# Tuning a nanobody against a DNA repair methyltransferase

The target was methylated-DNA--[protein]-cysteine S-methyltransferase from Nitrososphaerota.

Target sequence: MKYLYLIFYHMKRQLKASDVYDILVRIPEGKVTTYGDIAKALGHPRASRAVGRILNSNPNPIIVPCHRVVMSNGSIGGYAFGKARKKGLLKKEGLRFMGDNMLHDFAGCRANLVKLS

Starting nanobody, numbered sequentially along the chain: QVQLQESGGGLVQPGGSLRLSCAASGFTFSSYNMYWVRQAPEKGLEWVSTIKYDGSSTYYKESVKGRFTVSRDNAKNTLYLQMNSLKPEDAAQYYCATFVKNPSGTWSAYRGQGTQVTVSS

This is the structural model for those sequences.
Amino acid sequence: MKYLYLIFYHMKRQLKASDVYDILVRIPEGKVTTYGDIAKALGHPRASRAVGRILNSNPNPIIVPCHRVVMSNGSIGGYAFGKARKKGLLKKEGLRFMGDNMLHDFAGCRANLVKLS
Amino acid sequence: QVQLQESGGGLVQPGGSLRLSCAASGFTFSSYNMYWVRQAPEKGLEWVSTIKYDGSSTYYKESVKGRFTVSRDNAKNTLYLQMNSLKPEDAAQYYCATFVKNPSGTWSAYRGQGTQVTVSS
């Protein structure tokens, strides 16, 4: 049952940049998400790299808070304006770090994308 | 040339209501999702609401659910935000925003100049 639903879901919907932007604008201050979490929420659970490509072409990082998208291991990853700027933005939003750009309590600051409906 | 122009802001007392409008031109309005964002003094942009291109779904920041209603009229190329039960915390410059796909396949973000909402007793 769920297997057939997932196949039809992937076949019916293409991953759209606008859908990625829709999720991201709603990520609240003090929370983060991952490329994989966005992909799963959009019904494309294996498309995290495609999400990354869409975010690399982000037209306005001020409107779309791409600094709130991090790696699945809790590392902050890259940013259009550099890792130091990304870390500074996340610190201002109340996120803590364990050194080497790793988020402290990553599970606790990870947004629940189902609740952002 | 994409243009977004907000209007309808003003001064109201706590508990009051305002209706914001956003006139859109220079793109196919009915093909794009629309957003309301706001900015209070010395704060960053804050997402308020989203409405899908066809009006089929609306989404709200938790603190405004039940008080604010986003709508669109695709025949008039106009986006609206009905704001009821306004609180001092809602005072901000309000902007409508969108992301439009260029002919090249890249995306550009647009927002208007904003309209000021002030809530004071």
């Amino acid at each position: 049952m769920k297997y057939l639903y997932l196949i039809f879901y992937h076949m019916k919907r293409q991953l759209k940049a606008s859908d990625v932007y829709d999720i991201l604008v709603r990520i609240p201050e003090g929370k983060v998400t991952t490329y994989g979490d966005i992909a799963k929420a959009l019904g494309h659970p294996r498309a995290s790299r495609a999400v990354g490509r869409i975010l690399n072409s982000n037209p306005n990082p001020i409107i779309v808070p791409c600094h709130r998208v991090v790696m699945s291991n809790g590392s902050i990853g890259g940013y259009a304006f550099g890792k130091a700027r990304k870390k500074g933005l996340l610190k201002k939003e109340g996120l803590r770090f364990m050194g080497d750009n790793m988020l402290h309590d990553f599970a606790g600051c990870r947004a629940n994308l189902v609740k952002l409906s | 040339q994409v243009q977004l122009q907000e209007s309808g802001g003003g001064l109201v007392q706590p508990g009051g209501s305002l209706r914001l409008s956003c006139a859109a031109s220079g793109f196919t309005f009915s093909s794009y999702n629309m957003y309301w964002v706001r900015q209070a003094p010395e704060k960053g942009l804050e997402w308020v609401s989203t409405i899908k291109y066809d009006g089929s779904s609306t989404y709200y920041k938790e603190s405004v659910k039940g008080r604010f209603t986003v709508s669109r009229d695709n025949a008039k190329n106009t986006l609206y935000l009905q704001m009821n039960s306004l609180k001092p915390e809602d005072a901000a410059q309000y902007y409508c925003a969108t992301f439009v796909k260029n002919p090249s396949g890249t995306w550009s973000a647009y927002r208007g100049q904003g309209t000021q909402v002030t809530v004071s007793s």

Every structure here was computed and every binding outcome inferred from those predictions, with nothing measured.

## 1. F99Y

The binder's Phe99, in CDR3, rested against target Tyr21, Val25, Ile63 and Val64. Relative to the starting design, which served as the first template, F99Y did not appreciably alter the predicted association with the target, and the template was kept.

Tyr99 retained target Tyr21 and Val64 but lost Val25 and Ile63, while binder Arg111 picked up target Ile62. The losses and the gain may have roughly balanced.

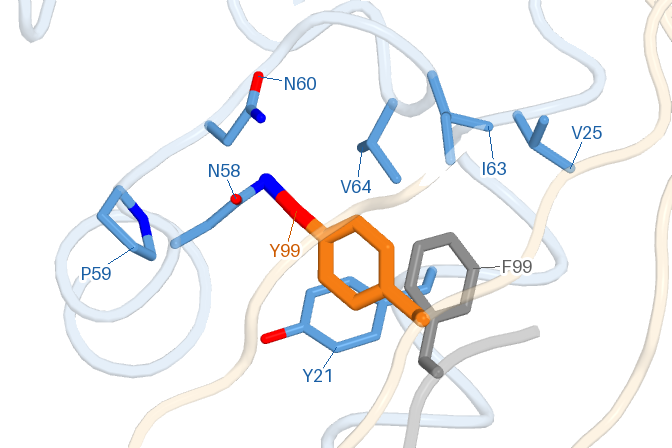
F99Y is shown with the old side chain in gray, the new one in orange, and target residues including Tyr21, Val25, Ile63 and Val64 in blue. Throughout, dashed lines are the polar contacts of just the one model drawn; the text goes by what most predictions agree on, which may be fewer bonds.

## 2. F99H+S108M

This variant put histidine in place of the same Phe99 and methionine in place of CDR3 Ser108, which only grazed target Pro59. Following F99H+S108M, the target was predicted to be bound worse than by the template, so both mutations were dropped.

No reliable binding geometry emerged. A smaller, more polar histidine might suit the target's hydrophobic patch poorly, but neither mutation was tested alone.

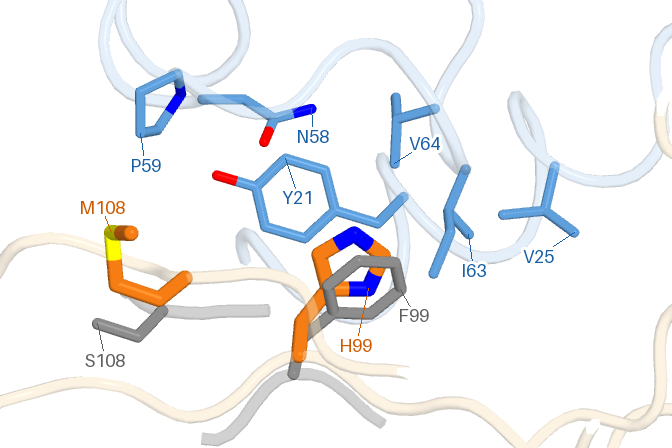
F99H+S108M is shown with target Tyr21, Val25, Pro59, Ile63 and Val64.

## 3. A109E

Binder Ala109, in CDR3, lay against target Asn60, and A109E replaced its methyl group with a longer, acidic side chain. The variant's predicted engagement with the target faded sharply, and alanine stayed.

The model could not place this binder with confidence. In this template, the carboxylate may have found no favorable arrangement near the target's nonpolar Ile63 and Val64.

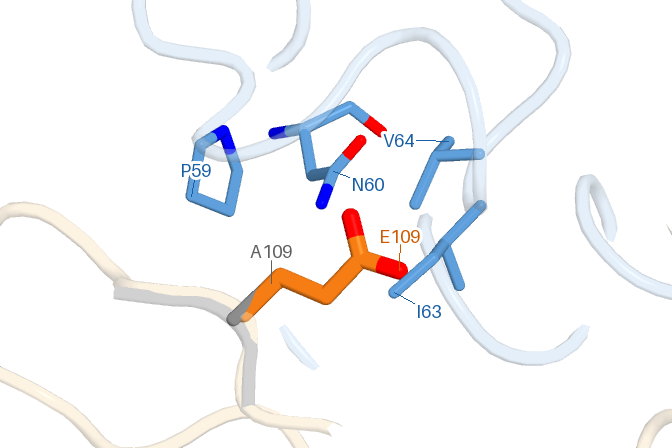
A109E is laid onto the template's pose beside target Pro59, Asn60, Ile63 and Val64.

## 4. Y53E+A109M

Binder Tyr53, in CDR2, had no consistent contact with the target, while Ala109 touched target Asn60. For Y53E+A109M, the model expected binding to rise, and this variant became the template.

Met109 kept target Asn60 and also reached Ile63. That target isoleucine gained a contact with binder Val37 and lost the one with binder Phe99. Glu53 had no steady partner either, so the reach of a flexible, nonpolar methionine seemed the likelier explanation, although the pairing left the credit unresolved.

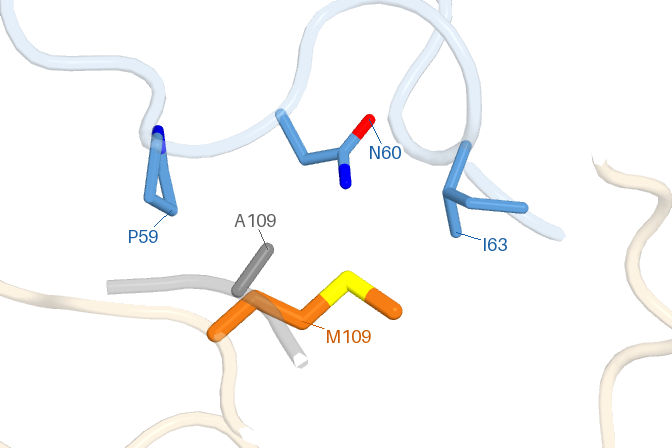
A109M is shown with target Pro59, Asn60 and Ile63.

## 5. Y59Q+S108W

Binder Tyr59, in CDR2, leaned on target Arg26 and Ser117, and binder Ser108 brushed target Pro59. When Y59Q+S108W was evaluated, the result was predicted to be a far looser binder than the template and was discarded.

There was no dependable pose to interpret. Removing the aromatic ring at position 59, crowding position 108 with an indole, or both could have been responsible.

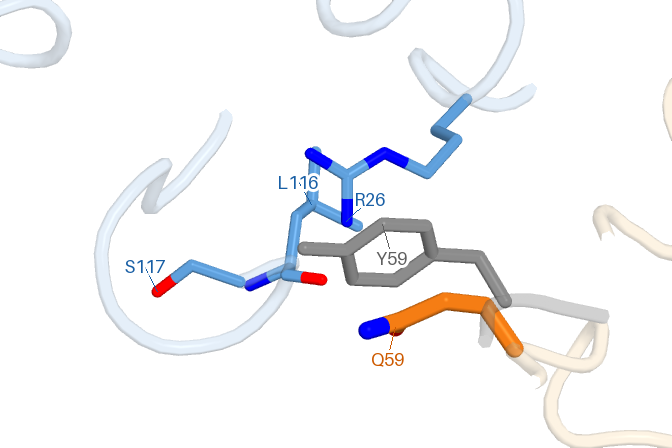
Y59Q is shown with target Arg26, Leu116 and Ser117.

## 6. T50S

Binder Thr50, in CDR2, made marginal contact with target Asp22 and Val25. Relative to the template, T50S strengthened the predicted association with the target and was carried forward.

Serine, which keeps the hydroxyl but lacks the methyl group, only skimmed target Asp22. Binder Asn33 and Tyr35 both lost their hydrogen bonds to that aspartate, so the contacts did not explain the improvement.

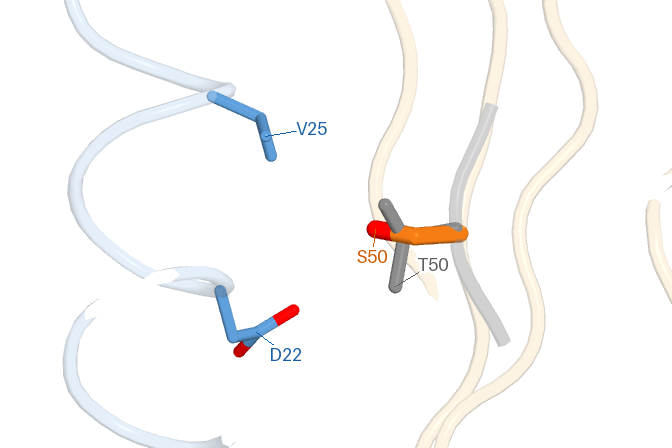
T50S is shown with target Asp22 and Val25.

## 7. Y59W

This mutation enlarged the ring of binder Tyr59, which lay against target Arg26 and Ser117. Following Y59W, the target was expected to be bound worse than by the template, and tyrosine was retained.

Trp59 kept both partners and added target Asp22, but binder Lys52 lost its salt bridge to that residue. The bulkier ring may have disturbed a charge pair worth more than the extra packing.

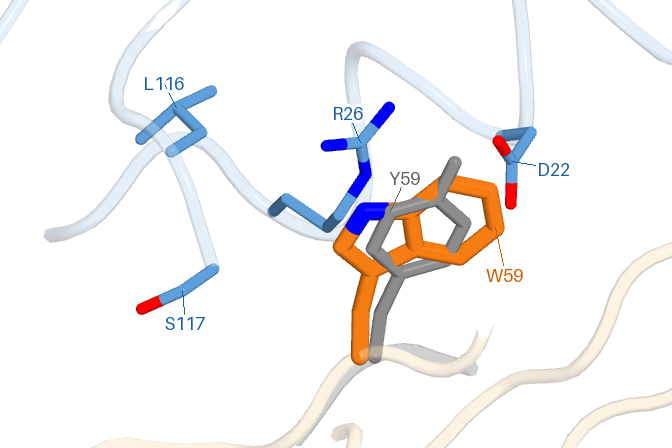
Y59W is shown with target Asp22, Arg26, Leu116 and Ser117.

## 8. K52R

Binder Lys52, in CDR2, formed salt bridges with target Asp19 and Asp22. The K52R variant's engagement with the target intensified in the prediction, making it the new template.

Arg52 bridged only to target Asp22 in this model, so the gain did not come from extra partners. Arginine's flat guanidinium group can donate several hydrogen bonds to a carboxylate, and it may have met this acidic site with better geometry.

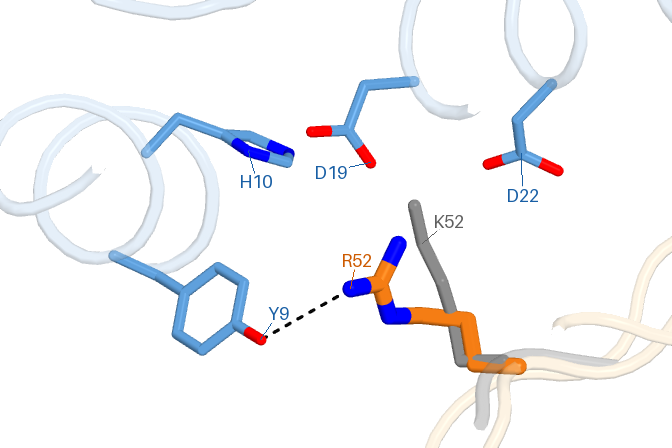
K52R is shown with target Tyr9, His10, Asp19 and Asp22.

## 9. W107Y

Binder Trp107, in CDR3, covered Ala17, Ser18 and Tyr21 on a target helix. For W107Y, the model expected binding to fall, and the template stood.

Tyr107 touched the same target residues. Its smaller ring probably covered them less fully than the indole had, since keeping the same partners does not guarantee the same quality of packing.

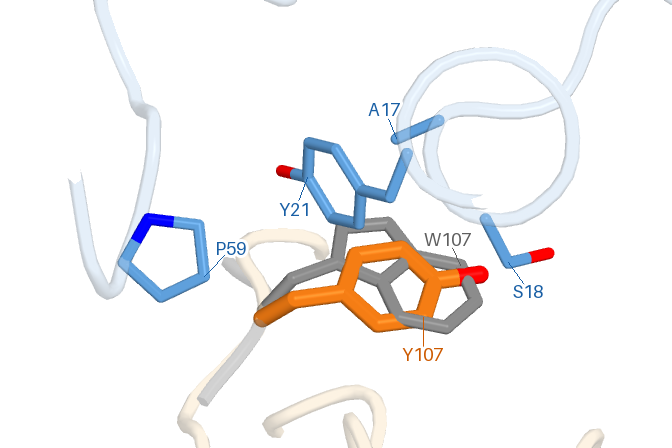
W107Y is shown with target Ala17, Ser18, Tyr21 and Pro59.

## 10. E53D+F99Y

By now, binder Glu53 formed a hydrogen bond with target Tyr9, and binder Phe99 sat against target Tyr21, Pro59 and Val64. On evaluation, E53D+F99Y gave a much looser predicted binder than the template, and neither mutation was kept.

The complex could not be modelled with confidence. Because F99Y alone had been about neutral, suspicion fell on the shorter aspartate, which might not reach target Tyr9. The template had changed since that test, however, so Tyr99 could also have contributed.

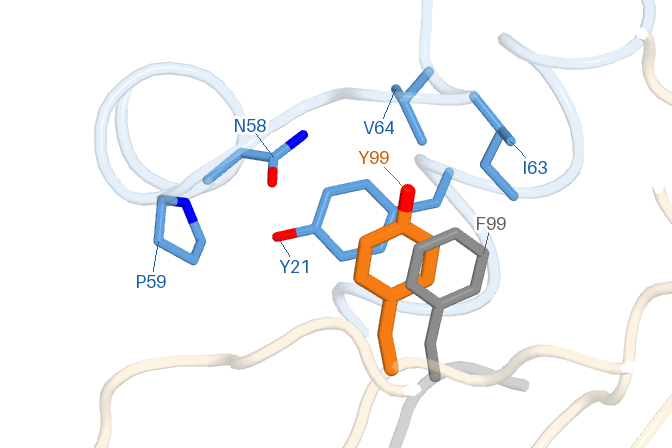
F99Y is shown with target Tyr21, Asn58, Pro59, Ile63 and Val64.

## 11. Y59M+S108F

These mutations replaced binder Tyr59, the partner of target Arg26 and Ser117, and binder Ser108, at the edge of target Pro59. The Y59M+S108F variant's computed engagement with the target faded greatly, and it was set aside.

Met59 kept the tyrosine's partners, Phe108 settled onto target Pro59, and binder Tyr35 gained packing with target Asp22. Meanwhile, binder Phe99 lost target Pro59, and binder Arg52 lost its salt bridge to target Asp22. The new phenylalanine may have competed with Phe99 while the methionine unsettled CDR2, but their effects could not be separated.

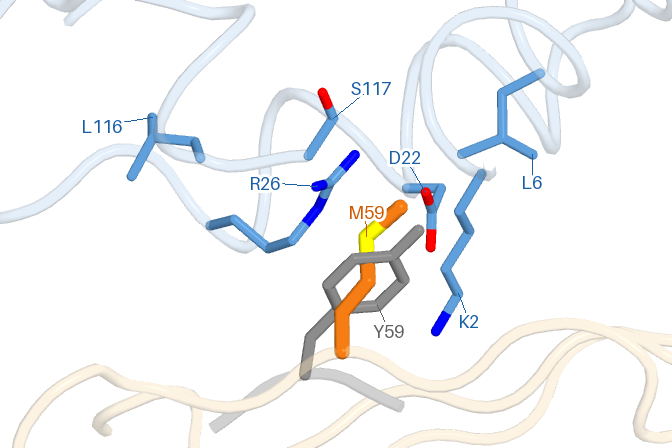
Y59M is shown with target residues including Asp22, Arg26 and Ser117.

## 12. M109Q

Binder Met109 rested on target Asn60 and Ile63, and glutamine offered similar length with a polar tip. Relative to the template, M109Q greatly weakened the predicted association, so methionine stayed.

The pose shifted, with Gln109 lying against target Ile62 and Ile63 and hydrogen bonding to their backbone. Binder Tyr35 gained a hydrogen bond and packing with target Asp22, and binder Phe99 traded target Pro59 for Ile63. These contacts did not account for so large a drop, though the shifted arrangement may have fitted less well overall.

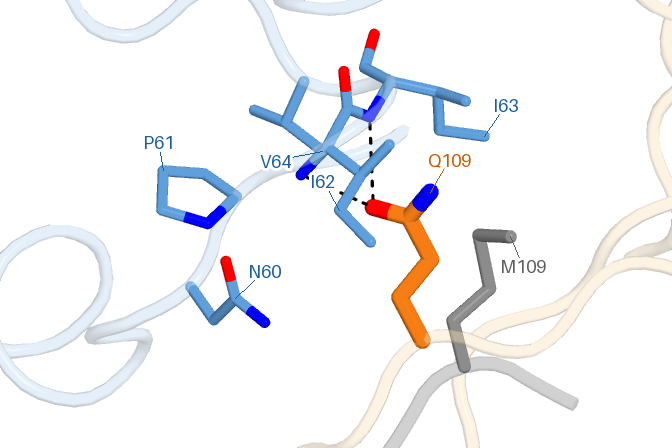
M109Q is shown with target Asn60, Pro61, Ile62, Ile63 and Val64.

## 13. Y59W

Tryptophan again replaced binder Tyr59 beside target Arg26 and Ser117, this time in a template carrying Arg52. Following Y59W, the target was predicted to be bound far worse than by the template, which remained unchanged.

Trp59 kept both contacts and added target Leu6, while binder Arg52 lost its salt bridge to target Asp22. This bridge had now broken with either lysine or arginine at position 52, supporting the idea that the indole interfered with it.

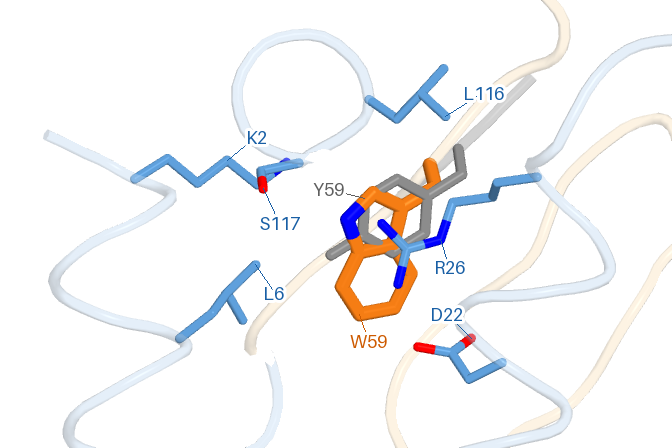
Y59W is shown with target residues including Leu6, Asp22, Arg26 and Ser117.

## 14. Y59N

Here a short amide replaced the ring that binder Tyr59 presented to target Arg26 and Ser117. The Y59N variant's modelled engagement with the target faded steeply, and the mutation was rejected.

No trustworthy pose was found. Asparagine was probably too small to reproduce the ring's packing. Together with the tryptophan results, this suggested a site suited to tyrosine's particular size and shape.

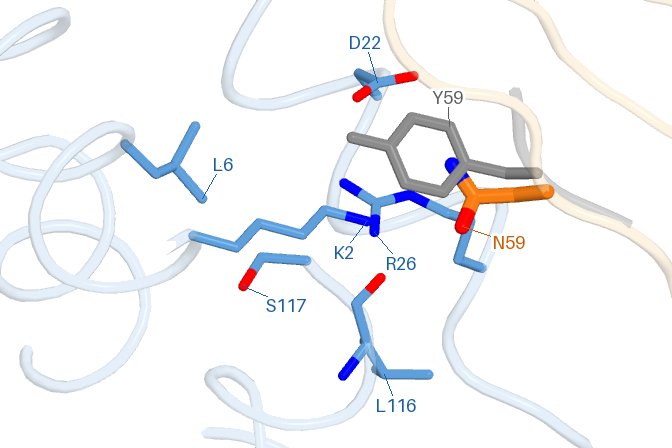
Y59N is shown with target residues including Arg26, Leu116 and Ser117.

## 15. M109E

This mutation placed a negative charge where binder Met109 touched target Asn60 and Ile63. For M109E, the model expected binding to hold at about the same level, and the template kept its methionine.

In a shifted pose, Glu109 hydrogen bonded to target Asn58 and the backbone of Ile62, Ile63 and Val64, and lay against target Asn58, Pro61, Ile62 and Val64. Binder Tyr35 gained a hydrogen bond to target Asp22 and packing with Asp22 and Ile63. In exchange, binder Leu45 lost target Ile63, binder Phe99 lost target Pro59, and binder Arg52 lost its bridge to target Asp22.

The new polar contacts may have offset those losses. Glutamate here had fared very poorly in the starting design, so its effect apparently depended on the rest of the binder.

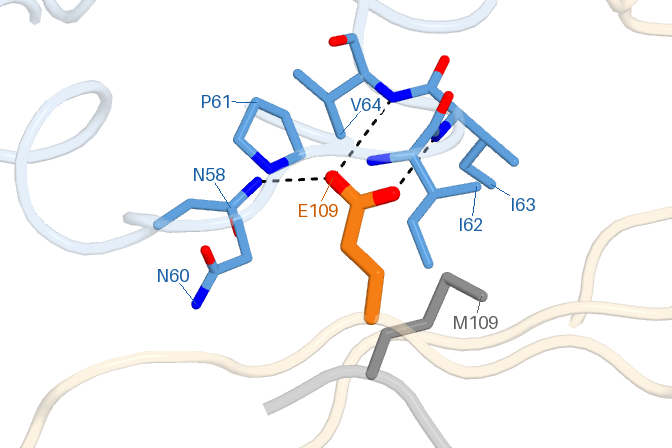
M109E is shown with target Asn58, Asn60, Pro61, Ile62, Ile63 and Val64.

## 16. S57M

Binder Ser57, in CDR2, scarcely reached target Lys2. When S57M was evaluated, the result was predicted to be a tighter binder than the template and replaced it.

Met57 lay across Lys2, Tyr5 and Leu6 on the target's N-terminal helix. Its long, nonpolar side chain probably covered surface that serine had left exposed, and no contacts were lost elsewhere.

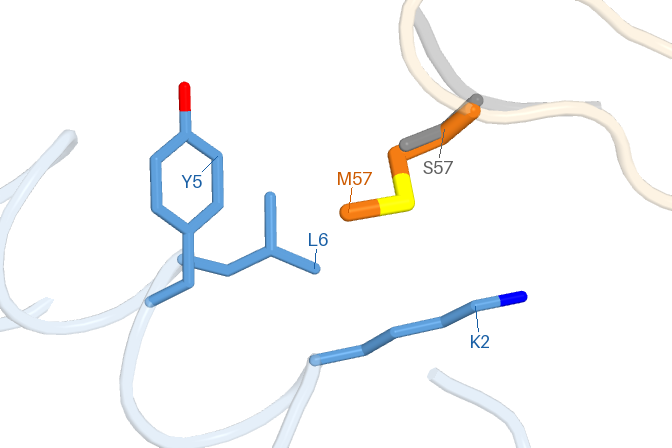
S57M is shown with target Lys2, Tyr5 and Leu6.

## The resulting design and what the target favors

The best design carried T50S+K52R+Y53E+S57M+A109M. It was predicted to bind far better than the starting nanobody, with a confidently modelled interface.

Final sequence: QVQLQESGGGLVQPGGSLRLSCAASGFTFSSYNMYWVRQAPEKGLEWVSSIREDGSMTYYKESVKGRFTVSRDNAKNTLYLQMNSLKPEDAAQYYCATFVKNPSGTWSMYRGQGTQVTVSS

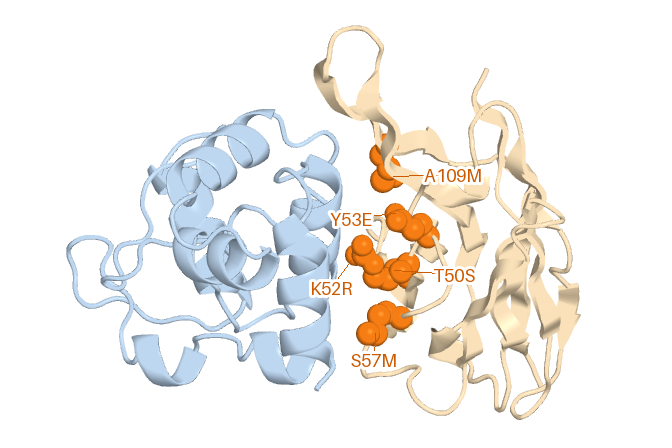
The whole final complex is shown with the target in pale blue, the binder in pale orange, and the side chains that differ from the start as orange spheres.

The predictions favored a small polar center surrounded by aromatic and nonpolar packing. In the final model, binder Arg52 formed salt bridges with both target Asp19 and Asp22, binder Tyr35 hydrogen bonded to target Asp22, and binder Glu53 did so to target Tyr9. Serine was preferred to threonine at binder position 50, for reasons the contacts did not reveal.

Around that center, the models favored Tyr59 against target Arg26 and Ser117, Trp107 over target Lys16, Ala17, Ser18 and Tyr21, and Phe99 against target Tyr21, Pro59 and Val64. The binder's framework contributed too, with Val37 and Leu45 on target Ile63 and Trp47 on target Val25 and Arg26. Long, flexible, nonpolar side chains suited binder position 57, facing the target's first helix, and apparently position 109, facing target Asn60 and Ile63.

The predictions argued against replacing binder Tyr59, shrinking Trp107, or placing glutamine at position 109, where glutamate was at best neutral. Bulky residues at binder position 108, histidine at 99 and aspartate at 53 were also suspect, though each was tested only in a pair. Added contacts were most promising when they extended the interface while preserving the salt bridge to target Asp22.